Biochemist: The target is the periplasmic heavy metal sensor from a Balneolaceae bacterium: MKRIAKTSLIVLLAALFSTQIFAQKRGNDDRRGDRNRPDRDRIQLLMNIPAEVRSDIHVSVFDEYLSLTDAQKKELIAVDQTFNTKMSEVRDEKVNRRKKGGMMKDLRDEHQQAIHKVLTKDQYSVYLEKREDIRYDIRQRLMAYSKEEG

The starting nanobody, numbered sequentially, is: QVQLQESGGGLVQAGGSLRLSCAASGRTRRVLAYGWFRQAPGKEREFVAAISRIFGDTKYVDSVKGRFTISRDNSKNTVYLEMNSLKPEDTAVYYCGAKKGFLFLLGGEDDYDYWGQGTQVTVSS

This is the structural model for those sequences.
């Protein structure tokens, strides 16, 4: 009996637009003897993808499912740029890790609200219905980009 | 840089077909999208089609949908434009462009970083 937590889906979406998940990944000295965990290594690689590319993939997948206007595409790219800039500033703050984590959560919530405001009511309803498919497609494109560049 | 060289243009009668090629060389692994644009005499350069190098997604201007097909062969670093059912209004110099970003969704020529020299397509009635 397997419970699929909705929190896990939300955390993975947040990771697509956050850079500090990389900082928790510890490398090994010996890659040969490492029974490594491909998912953790791939998460680190995904976060190394340039912010502009991550945003372009995000907006492209949203357009596939939601039929965005050109104005909405530009707005979503700007929303992502604001989030990435603010997240970078929070990462550089001289505060303890717990306070920094709270600031990042607030930015992620703010980012989700900004995305919601760009969408029409009908588009947002489709997003809610298809969000697992959208998230999966975004991850697959991020992984494909990382393989081609790697 | 990236160098782009178009070929395959020429004179064709209305209803005919041509296949344009765009060979890319140089640091092409940072190119994320290729596009075809065209410019008729006295007009501004307009978007025709684009393709994502990695994902293969395509976009077309409405006036060519169903008649033109963009494709790529990444092993040859070459992009193609198959042009069928050609009309006199398709007459233009066709340019291949390449960009380092995925902004092909937006389609503007100002987003393209590299351009070829162009190849003439002339469609007679």

Structural biologist: All structures and binding effects here come from prediction, not laboratory measurement.

Biochemist: What does p.Leu32Arg + p.Arg53Gln + p.Phe55Gln + p.Gly101Phe do?

Structural biologist: It is predicted to impair binding, and no reliable pose emerges. In the starting CDR2, Arg53 pairs with target Glu148 and Glu149, while Phe55 rests against target Ile57 and Arg141. Glutamine offers neither charge nor ring, though any of the four mutations could be responsible.

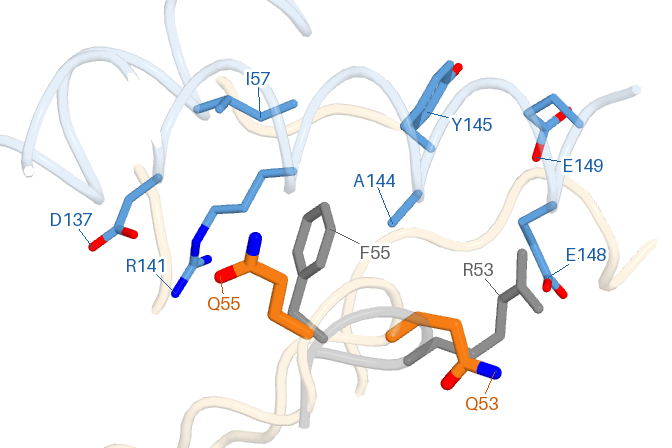
Mutations p.Phe55Gln + p.Arg53Gln near target Ile57, Arg141, Glu148 and Glu149, with old side chains gray, new ones orange and target residues blue. Dashes in these pictures mark polar contacts in a single prediction; only those that persist from model to model count as bonds in the text.

Biochemist: And p.Phe104Val + p.Gly107Ser, in CDR3?

Structural biologist: Predicted affinity is much higher, making this the baseline. Neither original residue holds a steady contact. Now the nanobody repositions: Val104 nestles against target Asp56, Val59, Lys73 and Ile77, and Ser107 hydrogen-bonds to target Asp70 through backbone and side chain. The smaller valine may let the loop settle, apparently outweighing lost salt bridges to target Glu149 and Asp63.

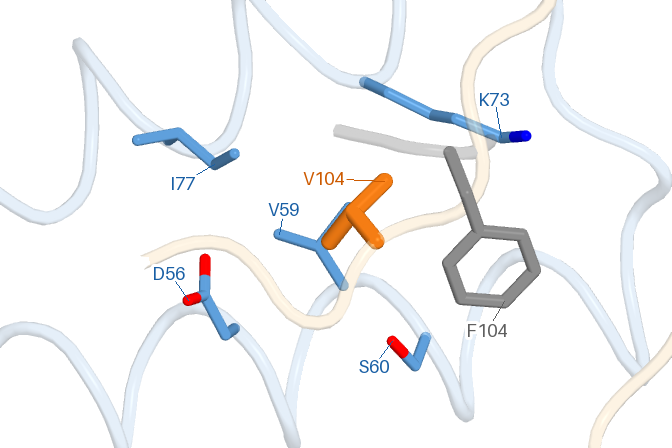
Mutation p.Phe104Val among target Asp56, Val59, Lys73 and Ile77.

Biochemist: What about p.Leu105Ile + p.Leu106Tyr?

Structural biologist: The predicted effect is negative. Leu105's backbone hydrogen bond to target Lys73 disappears, as does Leu106's packing against target Asp70, Lys73 and Lys74. Both replacements merely graze that lysine at 73.

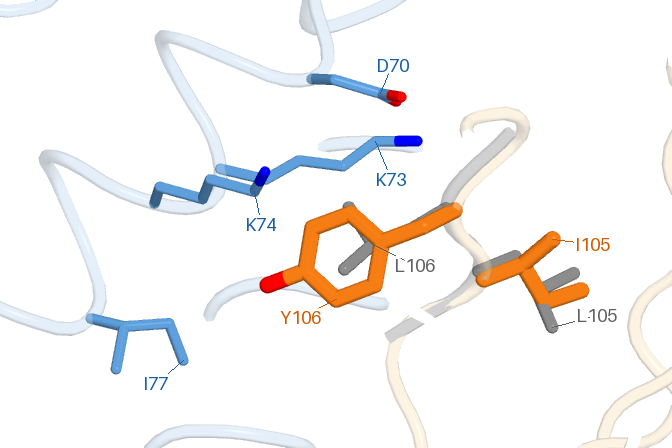
Mutations p.Leu106Tyr + p.Leu105Ile beside target Asp70, Lys73 and Lys74.

Biochemist: Suppose the tyrosine comes as p.Phe102Val + p.Leu106Tyr + p.Gly108Ser?

Structural biologist: That is predicted to improve binding and becomes the baseline. Here Tyr106 keeps the leucine's packing, and binder Lys59 regains its salt bridge to target Asp63. Val102 gives up most of phenylalanine's contact with target Asp56 and Ile77, while position 108 still only brushes target Asp70. Tyrosine's fit seems to depend on its neighbors.

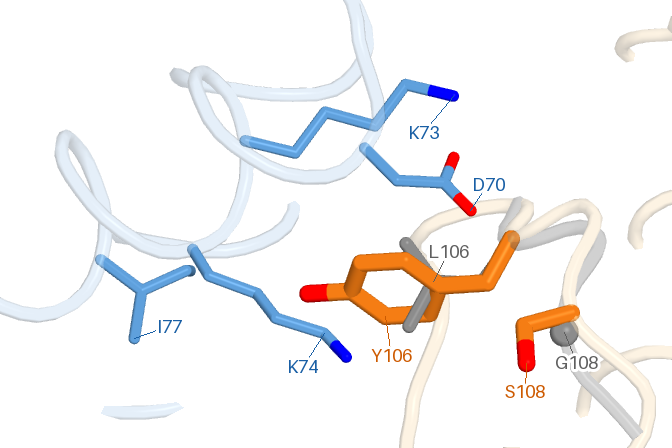
Mutations p.Leu106Tyr + p.Gly108Ser near target Asp70, Lys73 and Lys74.

Biochemist: How does p.Phe55Asp + p.Lys59Arg + p.Val102Lys + p.Ser107Asn fare?

Structural biologist: It is predicted to be strongly deleterious, with no dependable pose. Replacing the ring beside target Ile57 with a charge is probably costly, but the partners of target Asp63 and Asp70 change too.

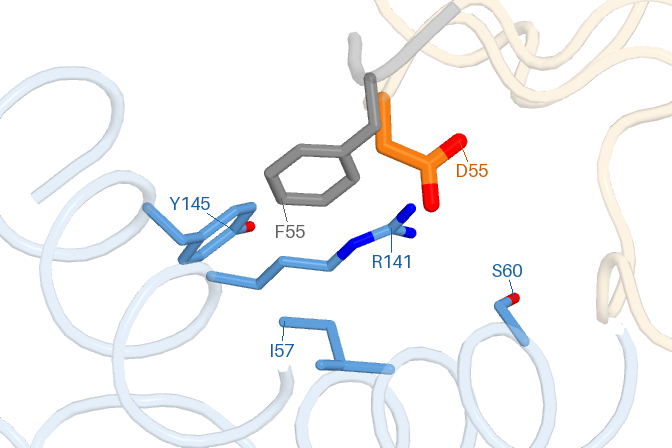
Mutation p.Phe55Asp near target Ile57 and Arg141.

Biochemist: And p.Ser107Lys + p.Ser108Leu?

Structural biologist: Predicted affinity is much lower. Lysine might seem a natural partner for target Asp70, yet neither new residue makes a lasting contact. Ser107's hydrogen bonds vanish, along with the bridge to target Asp63. This turn may favor compact residues.

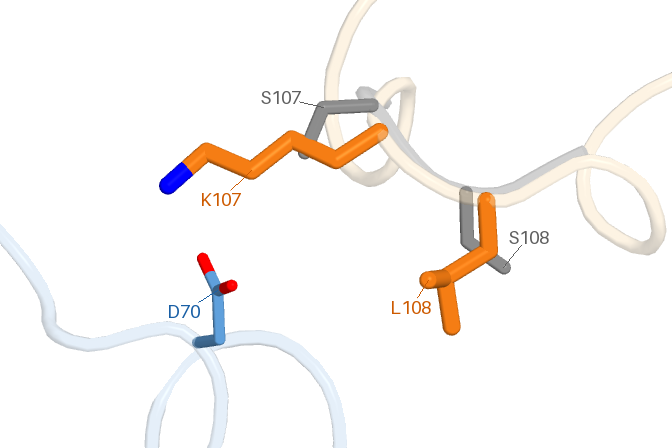
Mutations p.Ser107Lys + p.Ser108Leu near target Asp70.

Biochemist: What happens with p.Tyr106Gly + p.Asp111Glu?

Structural biologist: It is predicted to diminish binding sharply, leaving the pose uncertain. Glycine removes the side chain lying against target Asp70, Lys73 and Lys74. That seems more disruptive than lengthening Asp111, which pairs with target Lys74, but the effects are not separated.

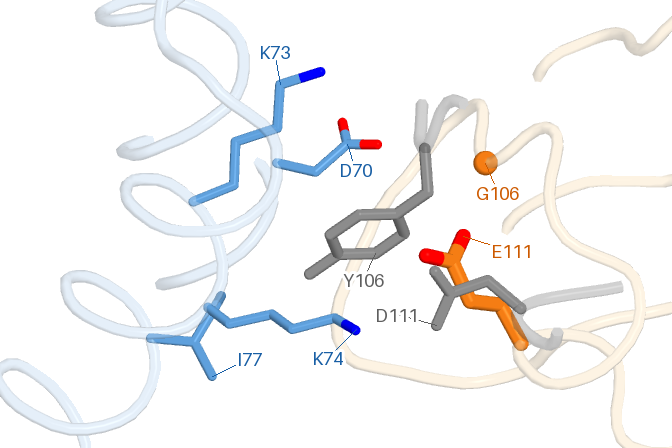
Mutations p.Tyr106Gly + p.Asp111Glu beside target Asp70, Lys73 and Lys74.

Biochemist: What of p.Asp57Asn + p.Leu103Trp + p.Leu105Trp + p.Tyr106His?

Structural biologist: The predicted effect is strongly negative, without a trustworthy pose. Asparagine removes the charge that pairs with target Arg141, and two tryptophans may crowd the backbone bonds to target Asp56 and Lys73.

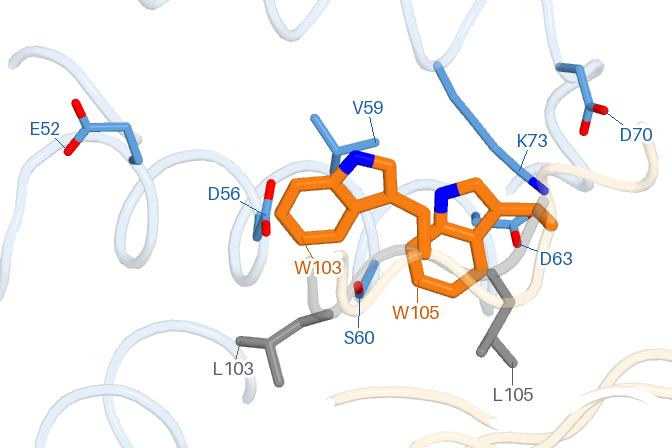
Mutations p.Leu105Trp + p.Leu103Trp near target Asp56, Val59 and Lys73.

Biochemist: And p.Ala33Thr + p.Leu105Ile + p.Glu109Asp?

Structural biologist: This mutant is predicted to be beneficial and takes over as baseline. Ile105 this time preserves the backbone bond to target Lys73. Positions 33 and 109 make no stable target contact before or after, so contacts do not explain the gain.

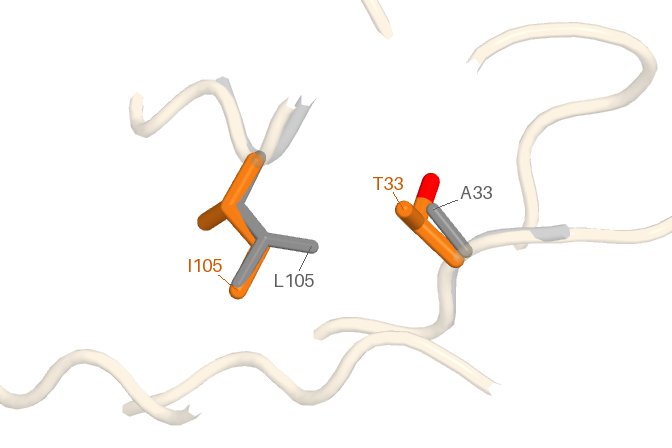
Mutations p.Leu105Ile + p.Ala33Thr, with no target residue close enough to draw.

Biochemist: How about p.Phe55His + p.Leu103Phe + p.Ser108Tyr?

Structural biologist: Predicted affinity is far lower. His55 trades packing on target Ile57 and Arg141 for a hydrogen bond to target Asp56. Phe103 retains its backbone bond and Tyr108 contacts target Asp70, but the binder shifts, losing the bridge to target Asp63 and the bond to target Lys73. New polar contacts apparently cannot compensate.

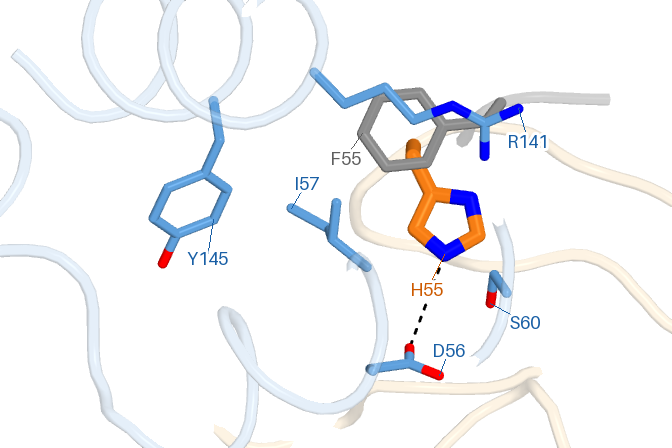
Mutation p.Phe55His near target Asp56, Ile57 and Arg141.

Biochemist: What does p.Val104Phe + p.Tyr106Pro + p.Ser107Gly give?

Structural biologist: It is predicted to impair binding severely. The pose moves, and Phe104 makes a backbone bond to target Lys73 in place of valine's packing. Pro106 only skims the surface, and Gly107 lets go of target Asp70. Renewed contacts with target Glu148 seem a poor exchange.

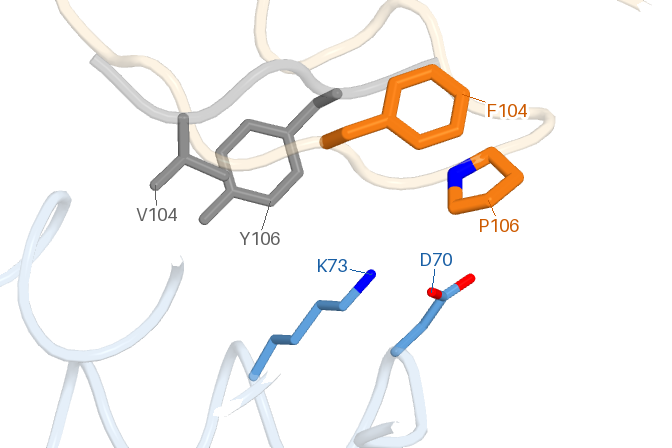
Mutations p.Val104Phe + p.Tyr106Pro near target Asp70 and Lys73.

Biochemist: In CDR2, what about p.Ile54Arg + p.Phe55Leu + p.Asp57Ser?

Structural biologist: The predicted effect is markedly negative. Arg54 stays against target Tyr145 and adds a salt bridge to target Glu149. However, Leu55 packs only on target Ile57, and Ser57 replaces the bridge to target Arg141 with hydrogen bonds to it and target Glu64. That arginine may need both a ring and a countercharge.

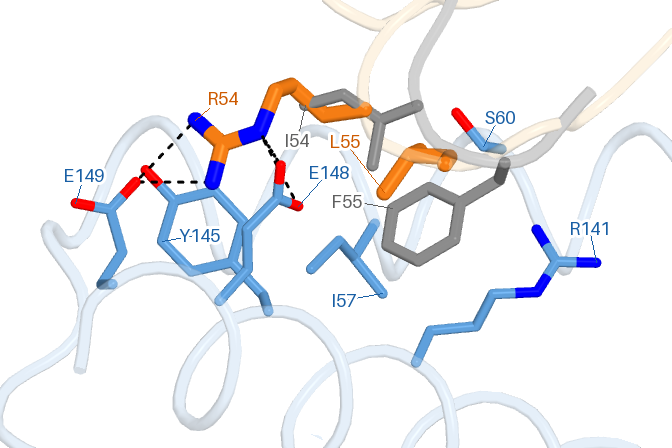
Mutations p.Phe55Leu + p.Ile54Arg near target Ile57, Arg141, Tyr145 and Glu149.

Biochemist: And p.Phe55Ala + p.Val104Phe + p.Ser107Gly?

Structural biologist: A strongly deleterious effect is predicted, and the placement is unreliable. Alanine strips away the CDR2 ring, while the other mutations undo the pair that seated CDR3, so both loops probably suffer.

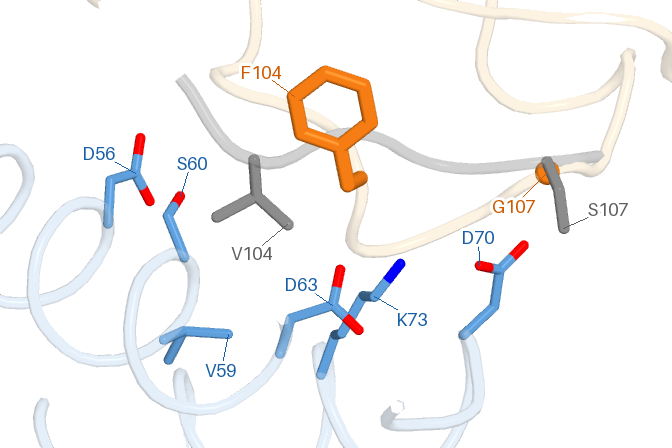
Mutations p.Val104Phe + p.Ser107Gly near target Asp56, Val59, Asp70 and Lys73.

Biochemist: How does p.Lys59Arg + p.Leu103Gln + p.Tyr106Phe + p.Asp111Ser do?

Structural biologist: It is predicted to diminish binding greatly, with no convincing pose. Glutamine puts a polar group where leucine packs against target Asp56, and arginine may suit the bridge to target Asp63 less well. Neither explanation is isolated.

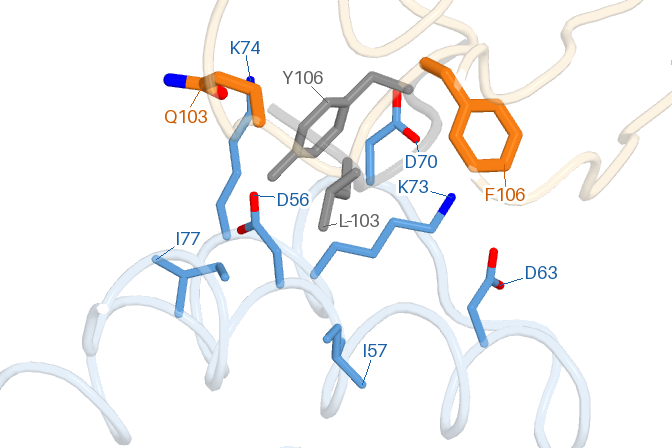
Mutations p.Leu103Gln + p.Tyr106Phe near target Asp56, Asp70, Lys73 and Lys74.

Biochemist: What about p.Phe55Thr + p.Ser108Asn + p.Asp111Glu?

Structural biologist: Predicted affinity is much lower. Asn108 and Glu111 keep their predecessors' contacts, but Thr55 holds target Ile57 without packing on target Arg141, and Ser107 loses its side-chain bond to target Asp70. The missing ring is again a suspect.

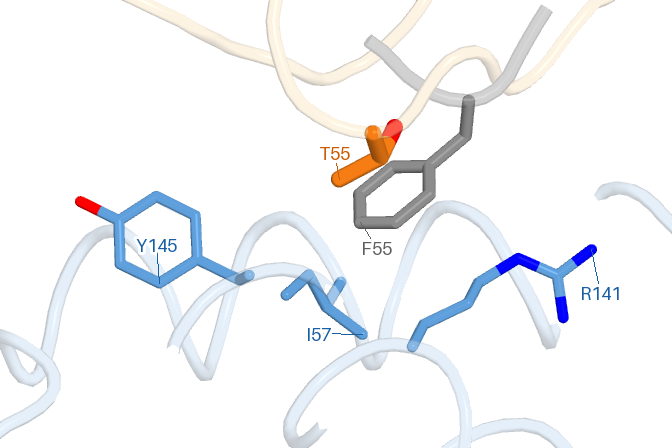
Mutation p.Phe55Thr near target Ile57, Arg141 and Tyr145.

Biochemist: And p.Leu103Phe + p.Tyr106Phe + p.Ser107Val + p.Asp111Ser?

Structural biologist: This is predicted to boost binding and becomes the baseline. With Phe55 present this time, Phe103 extends its packing from target Asp56 to Val53 and Ile57. Phe106 keeps tyrosine's contacts and Val107 keeps the backbone bond to target Asp70, suggesting both hydroxyls are dispensable. Ser111 gives up the bridge to target Lys74 but removes a like charge near Asp70.

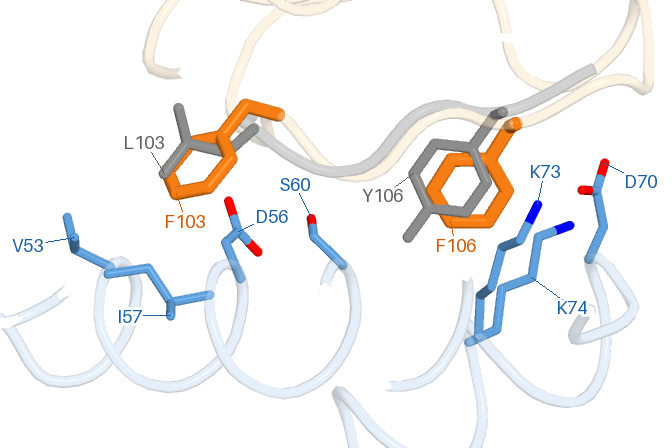
Mutations p.Leu103Phe + p.Tyr106Phe near target Val53, Ile57, Asp70 and Lys74.

Biochemist: Which design is best overall?

Structural biologist: That last mutant, with a confidently modelled interface and much higher predicted affinity than the start: QVQLQESGGGLVQAGGSLRLSCAASGRTRRVLTYGWFRQAPGKEREFVAAISRIFGDTKYVDSVKGRFTISRDNSKNTVYLEMNSLKPEDTAVYYCGAKKGVFVIFVSDDSYDYWGQGTQVTVSS

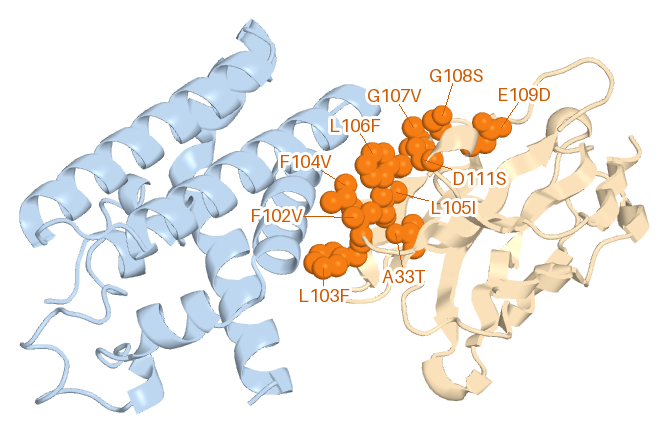
The final complex, with the target pale blue, the binder pale orange and side chains differing from the start as orange spheres.

Biochemist: So what does this target want?

Structural biologist: The predictions favor nonpolar packing against its helices, secured by backbone hydrogen bonds and salt bridges, though mutations always come in groups, so individual preferences are inferred. In CDR2, they favor Ile54 against target Tyr145, Phe55 against target Ile57 and Arg141, Asp57 paired with that arginine, and Lys59 paired with target Asp63.

In CDR3, they favor a hydrophobic residue, ideally phenylalanine, at 103, a compact valine at 104, and a ring at 106 against target Asp70, Lys73 and Lys74. Small residues at 107 and 108 suit backbone bonding to target Asp70, while the backbones of 103 and 105 bond to target Asp56 and Lys73.

They disfavor replacing Phe55, restoring phenylalanine at 104, glycine or proline at 106, bulk at 107 and 108, and trading established packing for extra polar contacts.